The starting design was a nanobody that rested its CDR2 and CDR3 loops, with a little help from CDR1, against helices and an adjoining loop of its target, a response regulator receiver domain-containing protein from Polyangia. All structures and binding outcomes here were computed, not measured.

Target: MAHPGVVFLDDDKDLRDLFVDVVALLAERECLTVGSVDELVHNRKQVLGADLVILDINLGPGLPSGLDAYKWLREQNYRGQVVFLTGHAASHPLVAEARQFAGVRVYEKPLPVPTIARLLEREPD

Starting nanobody: EVQLVESGGGLVQPGRSLTLSCAASGFSISINALGWYRQAPGKQRELVAAIFKGHTDYADSVKGRFTISRDNAKNSIYLQMNSLRPEDTALYYCAKMPLTLGYLGSSEEPDYWGQGTQVTVSS

Here is the predicted structure of the unmutated complex.
């Protein structure tokens, strides 16, 4: 049985590659990893078809952030589950802003695989 | 039954090299995360290096000096320790680890441990 896909946005290629291998262990899910908001937008069709999108908040200096990705998803009326992932301290302005969005959880790096497994099993909303 | 058997420890002079081995049985290393930990006298056990498939991670104190590797055919992992220092003196343990995104910084304890192999770096 095919399952809806999962999307992981993070500028760290090693972490994206690890995420692909982790998802392969946990589920038979299509897995898209992208390194930037531009790549996320370029893959709009696959992204909007996924039921889980994981957004790293910090994507590099001077570049659009995970918050920009989230706002784009809202503009697209995305109805799947969105979570943020951060290596920043809780007091960082972008993390504080992310916590203001209703219904969206913020997780700290490193992310335990059992947590990922639970996210892969959840229904939107 | 899961078993992890370390070998290769010993007494070496500072600046020398040593290779530790860990033979695993009861599970496949090819789809599991494993690591090397160490415990110096009076200190807490700390992660030294971790491996999962082609992904590796190291404690800052050993980066550039230690290399973790695996041989799936032998179901074994290795720790190559170069440029050894007295502060590397410890009991070294092989462990089967919970998998995380980002091995170092995880608060989860390993599921299974070996008995340890002593490394002593001394003049």

Numbering runs sequentially along each chain. In CDR3, Leu101 lay among target Leu15, Leu18, Phe19, Leu111 and Ile116, and the backbones of binder Leu99 and Leu101 hydrogen-bonded to those of target Val113 and Leu111, respectively. Binder Ile31, Phe52, Lys53 and His55 lined the target helix from Asp17 to Leu25. Each candidate carried mutations to the best design so far.

The first candidate combined K53R, T100V and E108V. Lys53 had rested against target Asp21 and Thr100 against target Pro112, which Glu108 only grazed. This variant was predicted to associate more readily than the start, and all three mutations were kept. Arg53 brushed target Asp21 and Leu25, Val100 settled on target Pro110, and Val108 made no lasting contact. Valine may suit that proline-rich loop, though its contribution was not isolated.

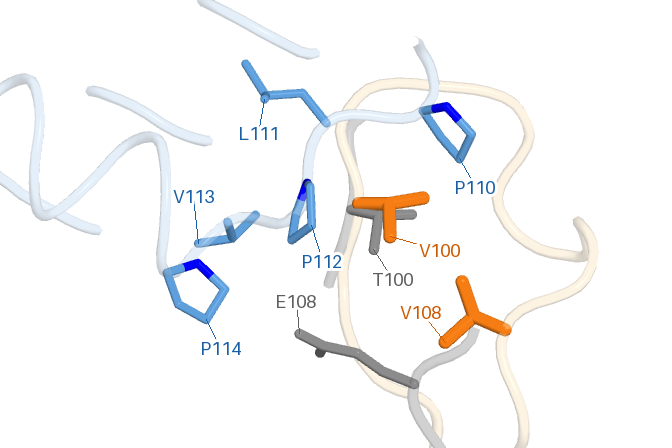
T100V and E108V beside target Pro110 to Pro114, with old side chains gray, new ones orange and target residues blue. Dashes in these pictures mark polar contacts in a single prediction; some don't hold up in repeat predictions, and the text doesn't count them.

Next came H55E, L99W and S106L. His55 had touched target Asp17 and Leu18 and hydrogen-bonded to Asp21, Leu99 had held target Val113, and Ser106 had skimmed target Pro110. In short, predicted binding was far worse. No reliable pose emerged, but glutamate beside two aspartates would plausibly be repelled, and tryptophan may have been too bulky.

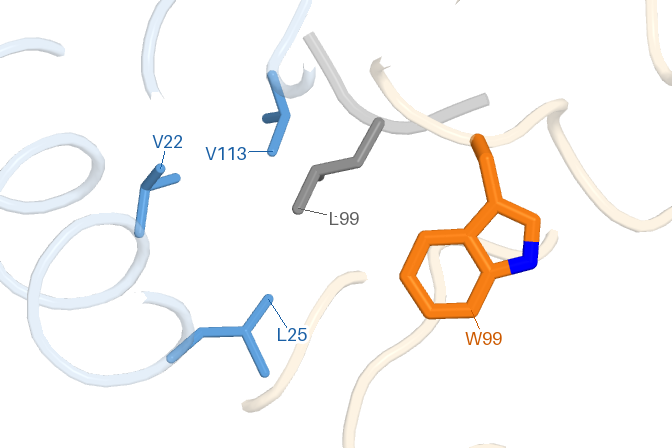
L99W, overlaid on the earlier pose, near target Val22, Leu25 and Val113.

F52Y and G102P altered a phenylalanine lying on target Leu18 and a glycine lightly touching target Leu15, Leu18 and Pro110. Once they were made, the modelled interaction was severely undermined. The binder could not be placed with confidence. Perhaps the added hydroxyl disliked its oily surroundings, or proline distorted the backbone beside binder Leu101.

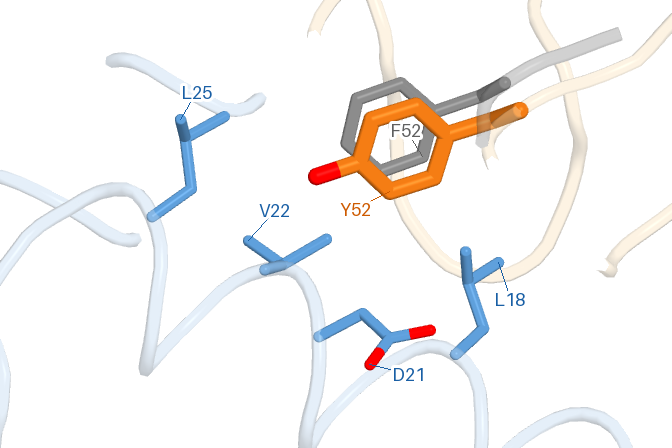
F52Y with target Leu18, Asp21, Val22 and Leu25.

H55R and L99M replaced the histidine bonded to target Asp21 and the leucine on target Val113. Per the model, binding moved sharply downward, leaving no trustworthy contacts to inspect. Arginine complements aspartate and methionine remains hydrophobic, so shape may have mattered at one or both sites.

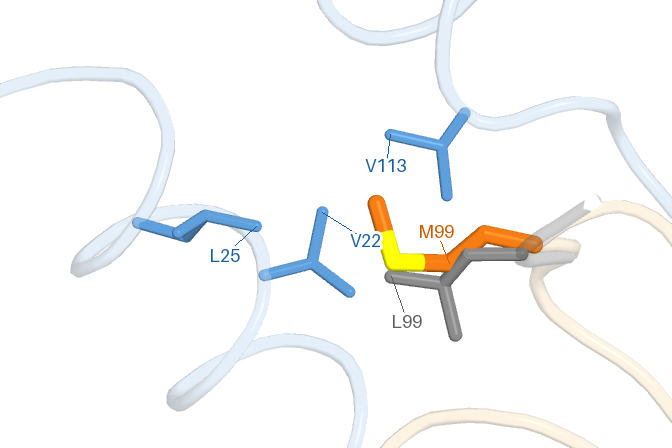
L99M with target Val22, Leu25 and Val113.

R53V and V100P changed the arginine grazing target Asp21 and Leu25 and the valine on target Pro110. My read of the prediction was a large loss in affinity. The pose was uncertain, but proline could have bent the stretch between binder Leu99 and Leu101 that paired with the target backbone.

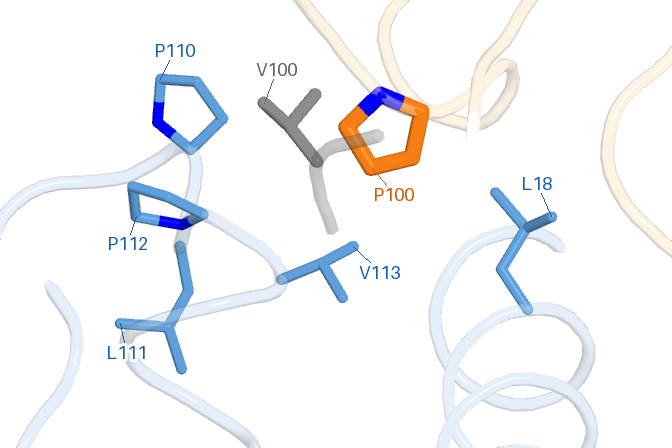
V100P with target Leu18 and Pro110 to Val113.

H55Y and V100F put larger, aromatic side chains where histidine had met target Asp17, Leu18 and Asp21 and valine had met target Pro110. This candidate was predicted to associate far less readily than the best design so far. Without a dependable pose, crowding and loss of the histidine's hydrogen bond remained only possibilities.

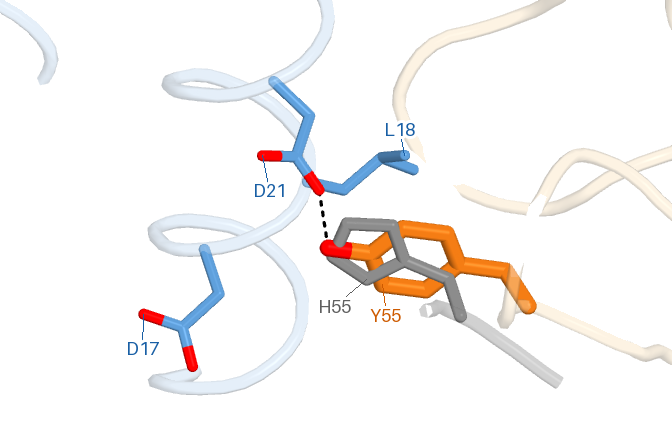
H55Y with target Asp17, Leu18 and Asp21.

F52L, R53G and L99F changed residues that had, respectively, leaned on target Leu18, brushed target Asp21 and Leu25, and held target Val113. The short version was much weaker predicted binding. No clear arrangement was found; trimming CDR2 while enlarging a CDR3 side chain may have spoiled the fit.

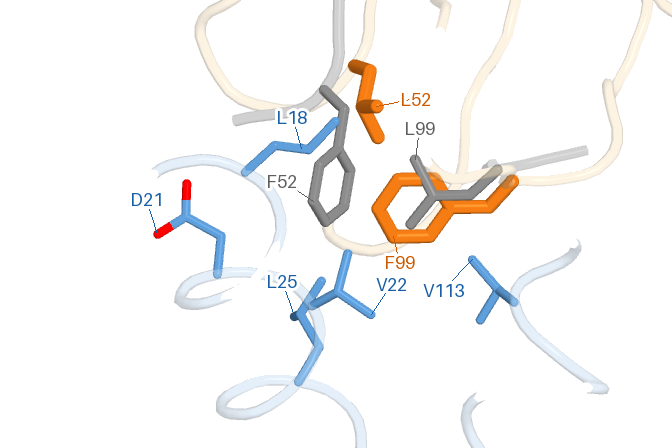
L99F and F52L with target Leu18, Asp21, Val22, Leu25 and Val113.

I31W and H55K replaced the isoleucine against target Leu25 and the histidine beside target Asp17 and Asp21. With these in place, the computed interaction was greatly weakened and the pose unresolved. Acidic, basic and aromatic replacements for binder His55 had now all fared badly, suggesting a specific need for histidine, although each came with other mutations.

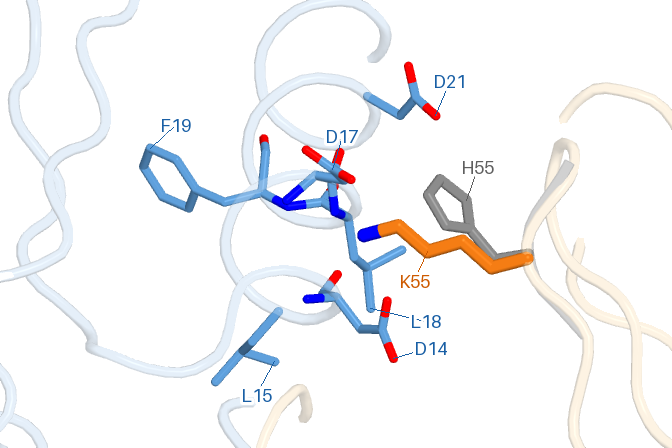
H55K, overlaid on the earlier pose, near target Asp14, Asp17, Leu18 and Asp21.

Another candidate carried L101I, G102N and L104K. Leu101 had nestled among target Phe8, Leu15, Leu18, Phe19 and Ile116, while Gly102 and Leu104 had both skirted target Leu18. By the model's account, binding fell steeply, and the new contacts could not be established. Isoleucine branches closer to the backbone and may have filled the pocket poorly, or the polar newcomers may have disturbed its rim.

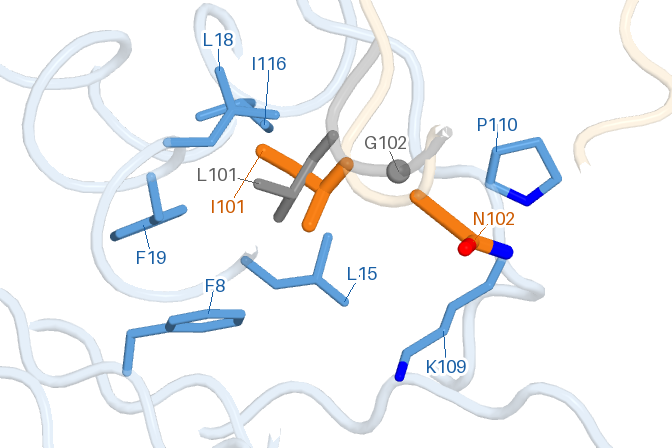
L101I and G102N with target Phe8, Leu15, Leu18, Phe19, Pro110 and Ile116.

I31T, M97G and V100T followed. Ile31 had contacted target Leu25 and Val100 target Pro110, whereas Met97 had no regular partner on the target. I read the prediction as a large drop in affinity. Yet Thr31 still met target Leu25, Thr100 shifted to target Pro112, and binder Leu99 gained target Val22. These contacts did not explain the loss; glycine may have loosened the base of CDR3.

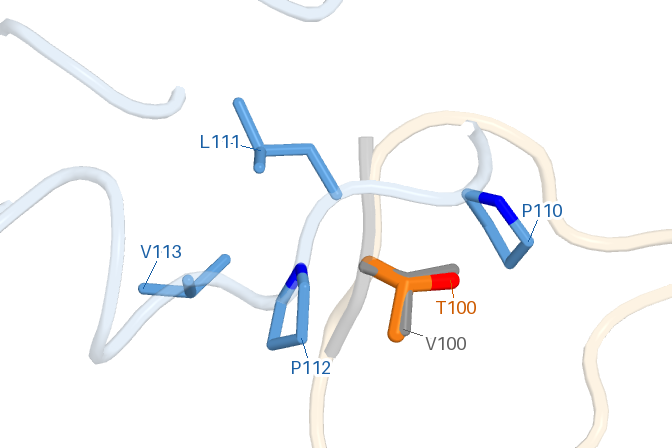
V100T with target Pro110 to Val113.

I31R, R53K and V100T changed the isoleucine on target Leu25, the arginine near target Asp21 and the valine on target Pro110. The variant was expected to associate less readily than the best design so far. Arg31 kept target Leu25, Lys53 lay against target Asp21, Thr100 touched target Pro110 and Pro112, and binder Tyr103 also reached Pro110. Added contacts did not ensure a gain, possibly because charged arginine made a poor partner for leucine.

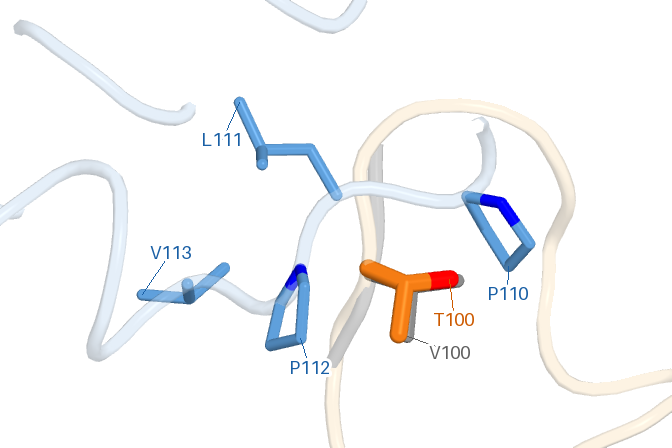
V100T beside target Pro110, Leu111, Pro112 and Val113.

M97I, V100T and S106D involved a methionine without steady target contact, the valine on target Pro110 and a serine just reaching that proline. In brief, predicted binding was about the same, and the mutations were not kept. Ile97 stayed out of contact, Thr100 moved to target Pro112, and Asp106 grazed target Pro110. Threonine thus seemed tolerable at binder position 100, pointing to other mutations in the previous two losses.

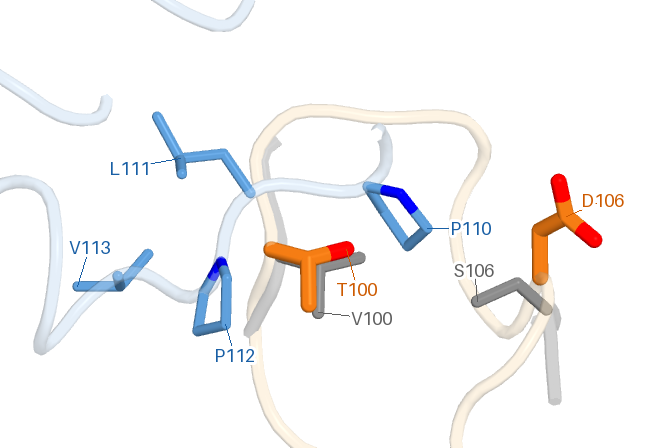
V100T and S106D with target Pro110 to Val113.

F52L, R53D and L101F altered the ring on target Leu18, the arginine near target Asp21 and the leucine in the target's hydrophobic pocket. After these changes, the modelled interaction was badly undermined, with no credible pose. Phenylalanine may have overfilled the pocket, and the new aspartate may have been repelled by target Asp21.

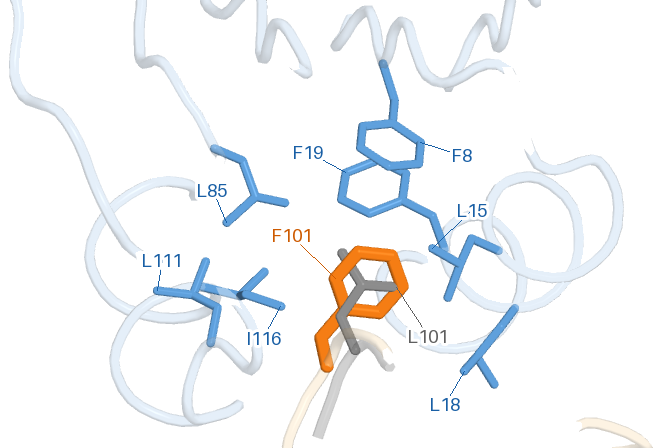
L101F among target Phe8, Leu15, Leu18, Phe19, Leu85, Leu111 and Ile116.

L99Y, L101F and S106K replaced both leucines whose backbones bonded to target Val113 and Leu111, plus the serine near target Pro110. According to the model, binding moved far downward. The binder's placement was unreliable, but aromatic bulk could have kept the backbones too far apart to pair.

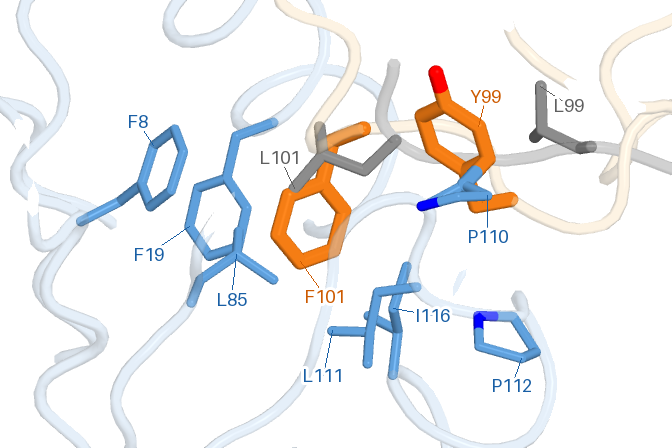
L101F and L99Y with target Phe8, Phe19, Leu85, Pro110 to Pro112 and Ile116.

D57N and M97I changed a CDR2 residue and a CDR3 residue, neither in sustained contact with the target. My reading was a gain in predicted affinity, and both were carried forward. Neither new side chain made steady contact, but binder Tyr103 gained a hydrogen bond to target Asp12 while binder Leu101 lost contact with target Leu15. The effect was presumably indirect, perhaps through less negative charge facing an acidic helix or altered support for CDR3.

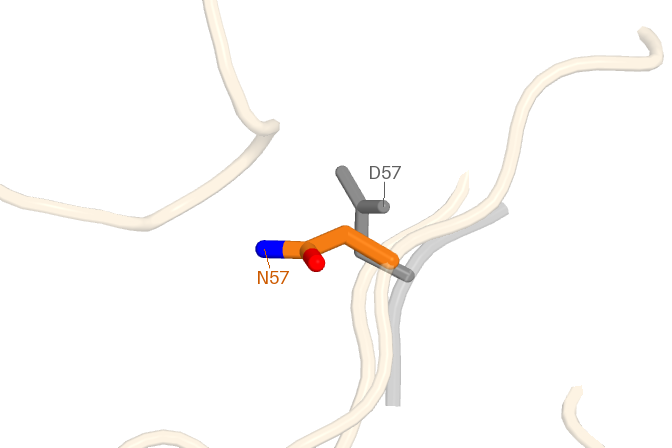
D57N, with no target residue near enough to draw.

L34M, R53K and Y103P were then made on that design. Leu34 in CDR1 had no stable target contact, Arg53 had grazed target Asp21 and Leu25, and Tyr103 had bonded to target Asp12. This candidate was predicted to associate more readily and became the best design so far. Lys53 rested on target Asp21, binder Phe52 regained target Leu25, and binder Leu101 regained target Leu15. Met34 and Pro103 made no persistent contact, and binder Val100 lost a contact with target Pro112. Lysine may have fitted more closely, or proline may have stiffened CDR3 enough to offset the lost hydrogen bond.

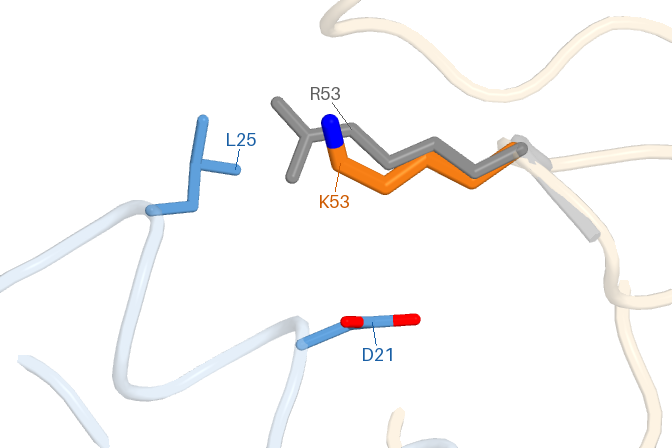
R53K with target Asp21 and Leu25.

That candidate was the best overall, with a confidently modelled interface and far better predicted binding than the start. It carried L34M, D57N, M97I, T100V, Y103P and E108V, with position 53 back to lysine.

Final nanobody: EVQLVESGGGLVQPGRSLTLSCAASGFSISINAMGWYRQAPGKQRELVAAIFKGHTNYADSVKGRFTISRDNAKNSIYLQMNSLRPEDTALYYCAKIPLVLGPLGSSVEPDYWGQGTQVTVSS

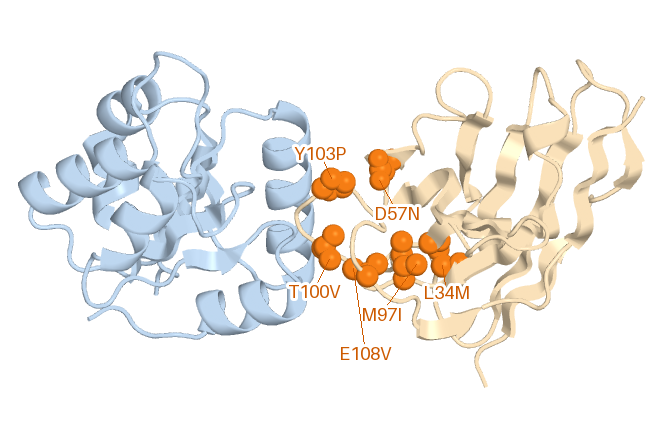
The final complex, with the target pale blue, the binder pale orange and side chains that differ from the start as orange spheres.

For this target, the predictions favored a binder with Leu101 in the pocket formed by target Phe8, Leu15, Leu18, Phe19 and Ile116, and Leu99 against target Val22 and Val113, both pairing their backbones with the target's. Between them, a compact valine or threonine suited the target's prolines. Along the helix, they favored hydrophobic binder Ile31 and Phe52 over target Leu25 and Leu18, binder His55 hydrogen-bonded to target Asp21, and lysine or arginine at binder position 53.

The predictions argued against aromatics at binder positions 99 to 101, proline at 100 or 102, glycine at 97 and replacement of His55, with the caveat that no mutation was tested alone. The predicted gains came from preserving that core while adjusting its surroundings, including removing acidic binder side chains.